Designing a minibinder against a plasmid replication protein C domain

This site asks a binder to satisfy charged side chains, exposed backbone groups and nonpolar surface, all close together on a few helices and a short loop. The target is the plasmid replication protein C C-terminal domain-containing protein from Planktotalea frisia. Every structure and effect described here is predicted, and none comes from a binding measurement.

Target sequence: MYNKDIYRLNETAKKPAEHLARKTKCYEIEKDQSNVPIQIVRAHCREIWNYTDTSLTHWAQLVEAAQKVGPMMGLHKSVWDETVDAMGQVEAAIVVACMLDRFAEIEIPNGYLKALSRKARAGRFSSGPMVMALARKEVA

Starting binder sequence: NNKEEAIEELKNDINAEAVEFNIPKEEVRKILREVLKDKKLSMKEIRKRLRKKFRKLLKRYGLSKRDRKEFLDAIKK

Predicted starting complex, target first:
């Protein structure tokens, strides 16, 4: 039986084509994930910048940041996992990033994600309007 | 099946719509408190009273007919 964590660490640390592997992973995530360009998310989801050392130029970086921030907002891992199952990891990360900018407006963060997950399963959710709502608040 | 669970889901759905349409959570809390204080109401009656009260609130906040319909669909059975 293989040790999954050790195998992955060794594979990642020793890949001679690290640049190509990173490019391939980012392409796979962007291909499946959102109608919102990451540049728009970067411009309007401002609070999440305080919780990452990355440039937030790739969706994988946003997903990683959202996974760090979620617990800090009181989000349960099970609710995060449910959200990823309902809308995919990129859409879920965008939602968490938007929640951070609007945290004071959200009565119950875990309930909020559960409500959006229900919409997503019904085919009635997209993160675009959520991101654009942040843009409108900046202008007004 | 559990009435309390259904109420909690309904509250979460309404609060999510309120964030989307910039309805202050204090307004939402007021309506929820007013309707839910009568513990003998069925879920059908709760939804009916909530739809009526929220329709009035949404008109006061200037939401379009389309946006009001989207919000109120979260309360629809």
């Amino acid at each position: 039986m293989y040790n999954k964590d050790i195998y992955r660490l060794n594979e990642t640390a020793k890949k001679p084509a690290e640049h190509l592997a990173r490019k391939t992973k980012c392409y796979e995530i962007e291909k499946d994930q959102s109608n919102v360009p990451i540049q728009i998310v970067r411009a309007h989801c401002r609070e999440i910048w305080n919780y990452t050392d990355t440039s937030l130029t790739h969706w994988a970086q946003l997903v990683e940041a959202a996974q760090k921030v979620g617990p800090m907002m009181g989000l349960h891992k099970s609710v995060w996992d449910e959200t990823v199952d309902a809308m995919g990891q990129v859409e879920a990360a965008i939602v968490v990033a938007c929640m951070l900018d609007r945290f004071a407006e959200i009565e119950i963060p875990n309930g909020y994600l559960k409500a959006l997950s229900r919409k997503a399963r019904a085919g009635r959710f997209s993160s675009g309007p959520m991101v654009m709502a942040l843009a409108r608040k900046e202008v007004a | 099946n559990n009435k309390e669970e259904a109420i909690e889901e309904l509250k979460n759905d309404i609060n999510a719509e309120a964030v989307e349409f910039n309805i202050p959570k204090e307004e939402v809390r007021k309506i929820l408190r007013e309707v839910l204080k009568d513990k003998k109401l069925s879920m059908k009656e709760i939804r009916k009273r909530l739809r009526k009260k929220f329709r009035k609130l949404l008109k006061r906040y200037g939401l379009s007919k389309r946006d009001r319909k989207e919000f109120l669909d979260a309360i629809k059975k």

The binder has 77 residues, so every residue numbered above 100 belongs to the target. Each mutant is made from, and compared with, the working design, meaning the best sequence so far.

The first mutant is A16->V, in the binder's first helix, where alanine rests against target Y112. It is predicted to stabilize the complex and becomes the working design. Valine keeps Y112 and also reaches L116, probably filling nonpolar space that a methyl group leaves open. Nearby, binder N15 gains hydrogen bonds to the backbone of E105 and E107, while V19 loses contact with I106.

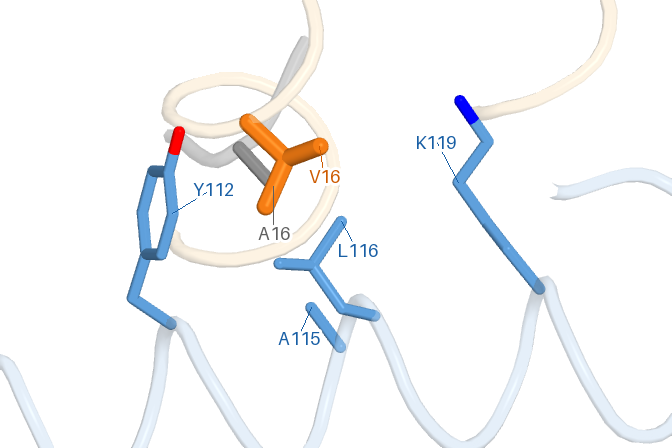
A16->V, with the old side chain in gray, the new in orange, and target Y112, A115, L116 and K119 in blue. These views use one predicted model apiece and draw its polar contacts as dashes; the text counts only contacts that most of the models share.

N12->Q and V19->P come together. N12 lies against G111, while V19 touches R102, E105 and Y112 and hydrogen-bonds to R102 through its backbone. The pair is predicted to destabilize the complex greatly. Q12 still meets G111, but P19 only grazes R102 and R136, and N15 loses its bonds to the target backbone. Proline may distort the helix, although its effect is not isolated.

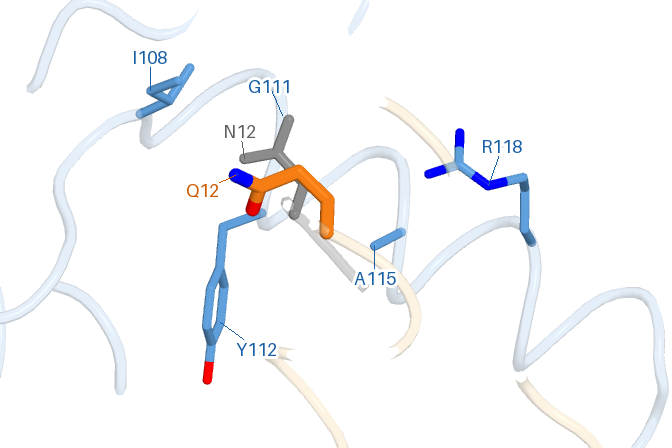
N12->Q beside target I108, G111 and Y112.

N12->S shortens the side chain that lies against G111. Predicted stability is essentially unchanged, and N12 stays. Serine makes the same contact, so the amide appears dispensable.

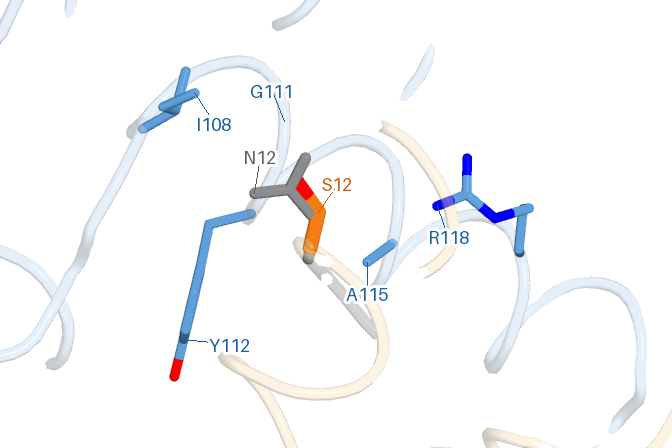
N12->S beside target I108, G111 and Y112.

E20->L and E70->Q remove two acids: E20 in the first helix brushes K119 and M130, and E70 in the fourth brushes K119. This mutant is predicted to stabilize the complex, and both replacements enter the working design. L20 settles against P129, Q70 remains marginal, and binder K25 gains a salt bridge to E107. Leucine against the nonpolar proline ring is a plausible cause, but neither replacement is tested alone.

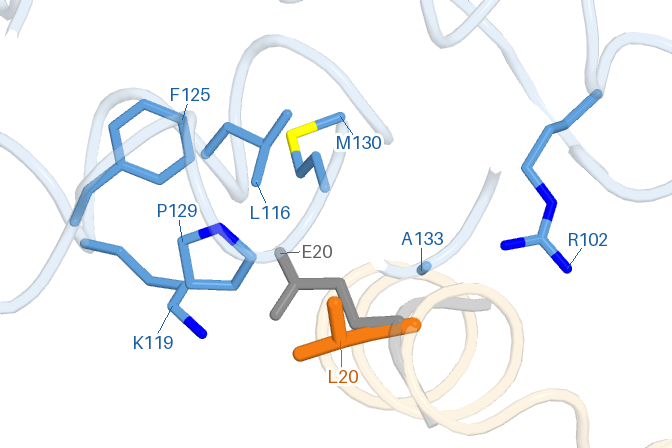
E20->L among target K119, F125, P129 and M130.

D13->P and E17->Y replace the acids that form salt bridges with R118 and K119, respectively. Strong destabilization is predicted, and the mutant cannot be placed reliably on the target. Losing both charge pairs could account for this, as could putting proline inside a helix.

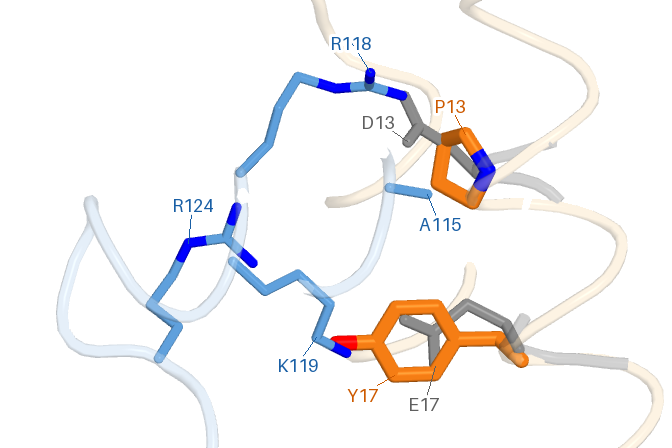
D13->P and E17->Y, overlaid on the working design's pose, near target R118 and K119.

E9->Q neutralizes a residue that leans on R118 and hydrogen-bonds to it through the binder backbone. The prediction shows no appreciable change, so E9 remains. Glutamine preserves both contacts, which apparently need no negative charge.

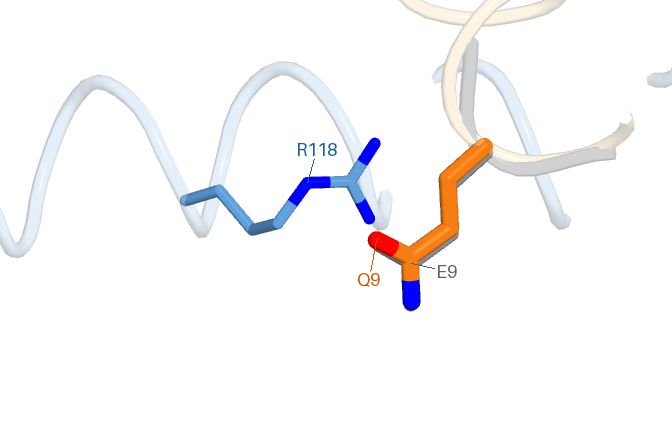
E9->Q next to target R118.

N15->H is paired with V16->A. N15 bonds to the backbone of E105 and E107 and touches E107 and Y112, while V16 contacts Y112 and L116. Together they are predicted to destabilize the complex. H15 touches E107 without the hydrogen bonds, and A16 no longer reaches L116. Contacts from V19 to E105 and from K25 to E107 also loosen. Both replacements may contribute.

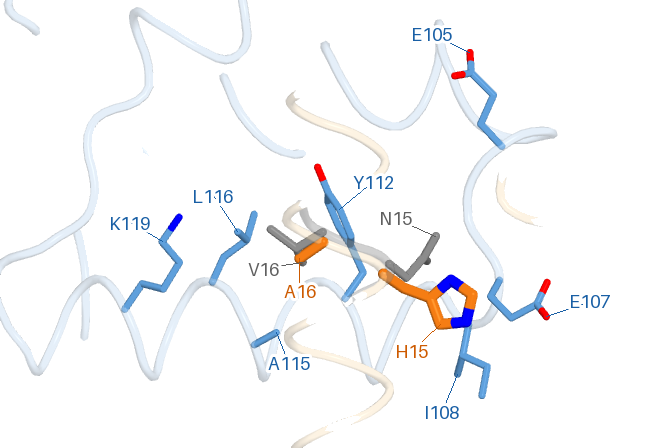
N15->H and V16->A with target E105, E107, Y112 and L116.

N15->Q, on its own, adds a methylene to the side chain that bonds to the E105 and E107 backbone. The predicted effect is destabilizing. Glutamine still touches E107 and Y112, but its hydrogen bonds go to the backbone of E107 and I108. The shorter reach of asparagine seems to fit this loop better.

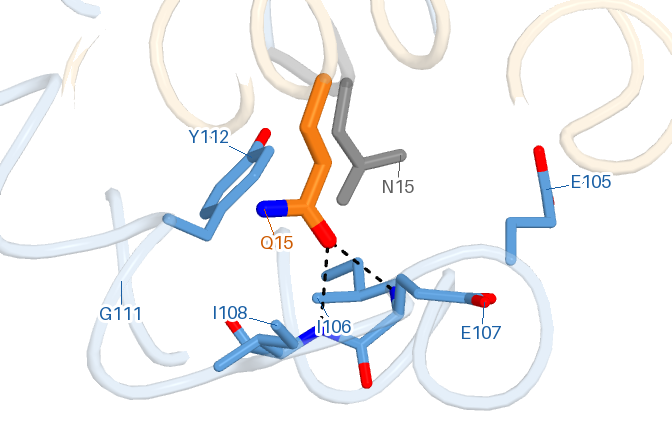
N15->Q alongside target E105, E107, I108 and Y112.

N15->F and K25->Y introduce two aromatic rings. N15 bonds to the E105 and E107 backbone; K25, in the second helix, bonds to the A104 backbone, touches E105 and pairs with the charge of E107. The mutant is predicted to destabilize the complex severely, and no trustworthy bound arrangement emerges. Phenylalanine cannot supply the amide's hydrogen bonds and tyrosine lacks lysine's charge, so both may suit this polar stretch poorly.

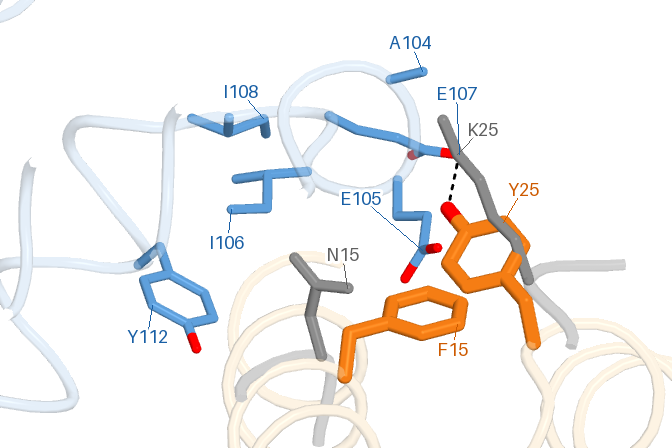
N15->F and K25->Y near target A104, E105, E107 and Y112.

In the mutant with E8->V and R29->H, the original glutamate skims I108 and the arginine forms a salt bridge with E107. The complex is predicted to be about as stable as before, and neither is kept. V8 has no persistent contact, while H29 hydrogen-bonds to E107, perhaps making up for the lost bridge.

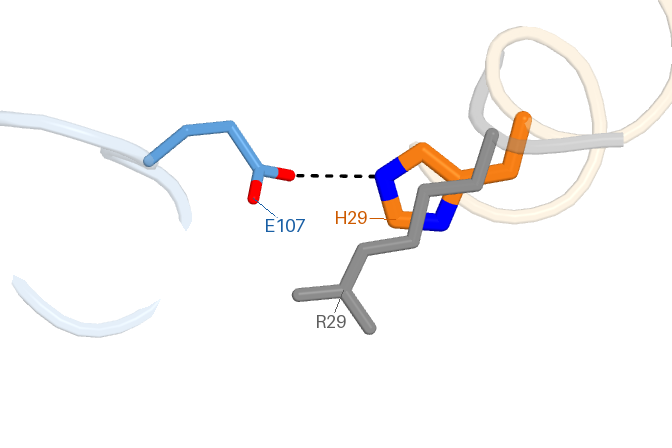
R29->H facing target E107.

N22->G removes a binder loop side chain that hydrogen-bonds to R102. A large destabilization is predicted, with the binder's position left uncertain. The lost bond may matter, and glycine's flexibility could also loosen the link between the first two helices.

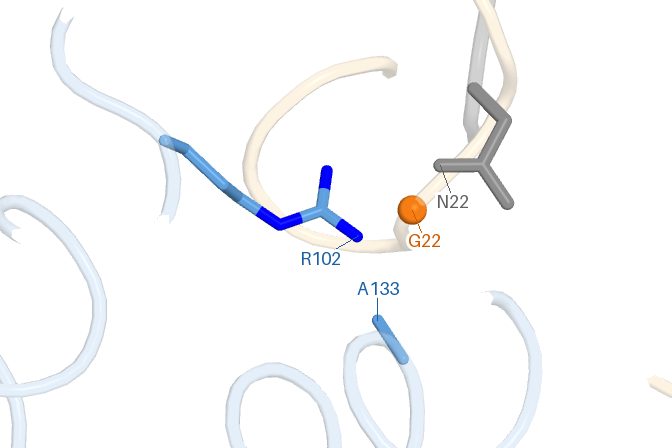
N22->G near target R102 and A133.

N12->F and V16->F enlarge the residue against G111 and the one against Y112 and L116. They are predicted to destabilize the complex sharply, leaving no dependable model of the contacts. Crowding where the helix approaches the target is a likely explanation, though either ring could be responsible.

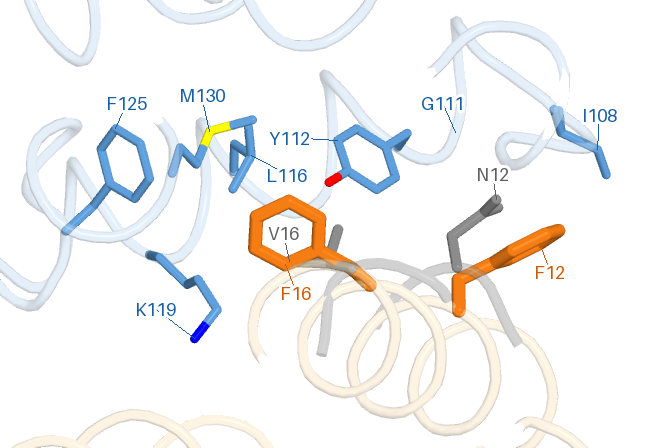
N12->F and V16->F opposite target G111, Y112 and L116.

K25->R exchanges the base that engages the A104 backbone, E105 and E107. It is predicted to be neutral, and lysine stays. Arginine loses the E105 contact but keeps the backbone bond and salt bridge, suggesting that either positive side chain serves.

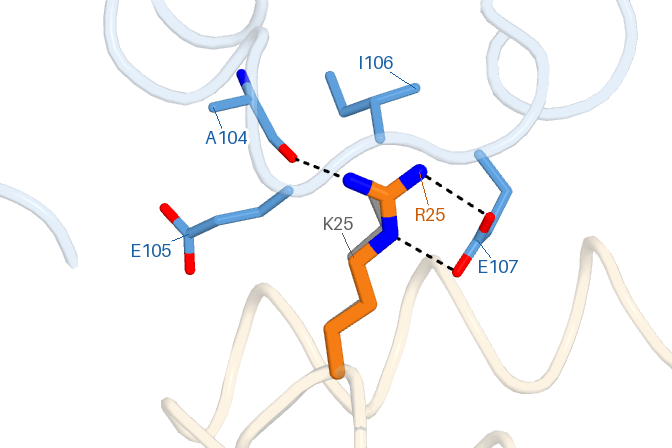
K25->R with target A104, E105 and E107.

V19->Q puts a longer, polar side chain where valine meets R102, E105 and Y112. This is predicted to destabilize the complex greatly. Q19 keeps R102 and Y112 and even adds a hydrogen bond to Y112, while L20 and N22 gain bonds to R136 and A133. However, N15 loses its bonds to E105 and E107, as it does in the mutant carrying P19. The binder may shift, trading its hold on the loop for less useful bonds.

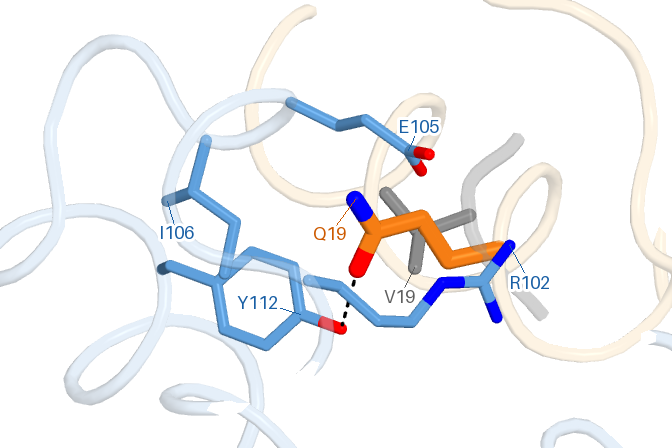
V19->Q among target R102, E105, I106 and Y112.

Q70->L alters a residue only loosely in touch with K119. Predicted stability hardly moves, so Q70 is retained. Leucine finds no steady partner, which suggests a peripheral position. The K25 salt bridge to E107 also disappears, a change the local contacts do not explain.

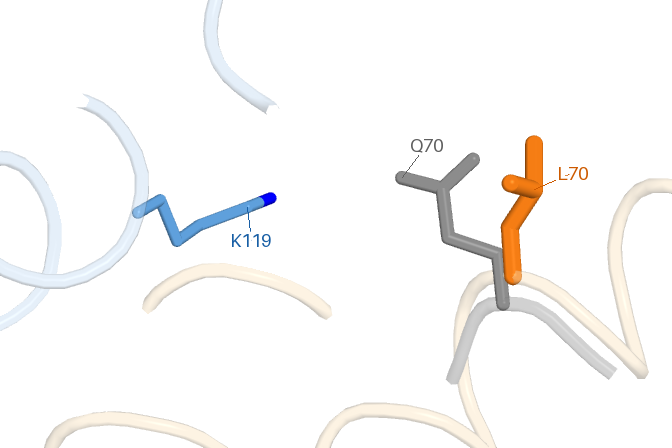
Q70->L near target K119.

E9->D and N15->Q shorten the acid resting on R118 and lengthen the amide bonded to the E105 and E107 backbone. The combination is predicted to destabilize the complex. D9 adds a salt bridge to R118, but Q15 again bonds to E107 and I108. V19 and K25 lose E105, and K25 loses its salt bridge. Since N15->Q alone is also unfavorable, it is the likelier cause.

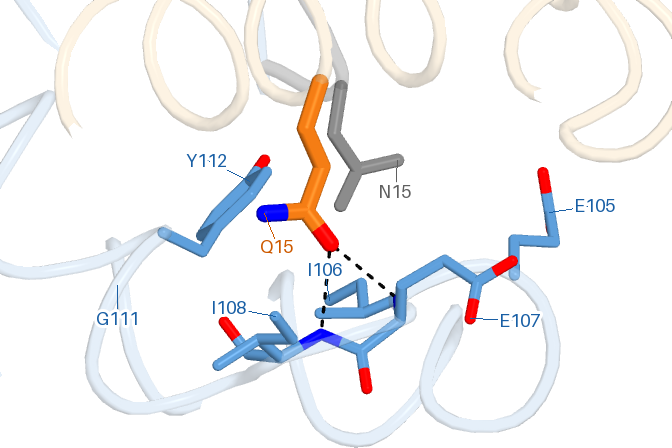
N15->Q beside target E105, E107, I108 and Y112.

The best design overall carries A16->V, E20->L and E70->Q, which together are predicted to stabilize the complex greatly relative to the start.

Final binder sequence: NNKEEAIEELKNDINVEAVLFNIPKEEVRKILREVLKDKKLSMKEIRKRLRKKFRKLLKRYGLSKRDRKQFLDAIKK

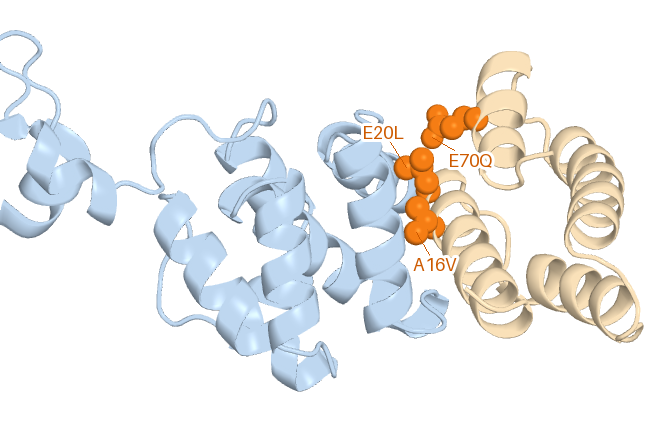
The whole final complex, with the target in pale blue, the binder in pale orange and side chains that differ from the start as orange spheres.

For this target, the predictions favor a helix with modest nonpolar side chains: V16 against Y112 and L116, V19 against R102, E105 and Y112, and probably L20 against P129. They favor asparagine at 15 to bond with the E105 and E107 backbone, and at 22 to meet R102. Complementary charges surround these contacts, with D13 and E17 facing R118 and K119, though these acids are only tested together, and lysine or arginine at 25 facing E107. Positions 8, 9, 29 and 70 appear more tolerant, and 12 accepts serine.

The predictions argue against glutamine at 15 or 19 and glycine at 22. On the weaker evidence of paired replacements, they also disfavor proline in the first helix and aromatic rings at 12, 15, 16, 17 or 25. Extra hydrogen bonds or salt bridges are not expected to make up for disturbing the contacts of N15 with the target backbone.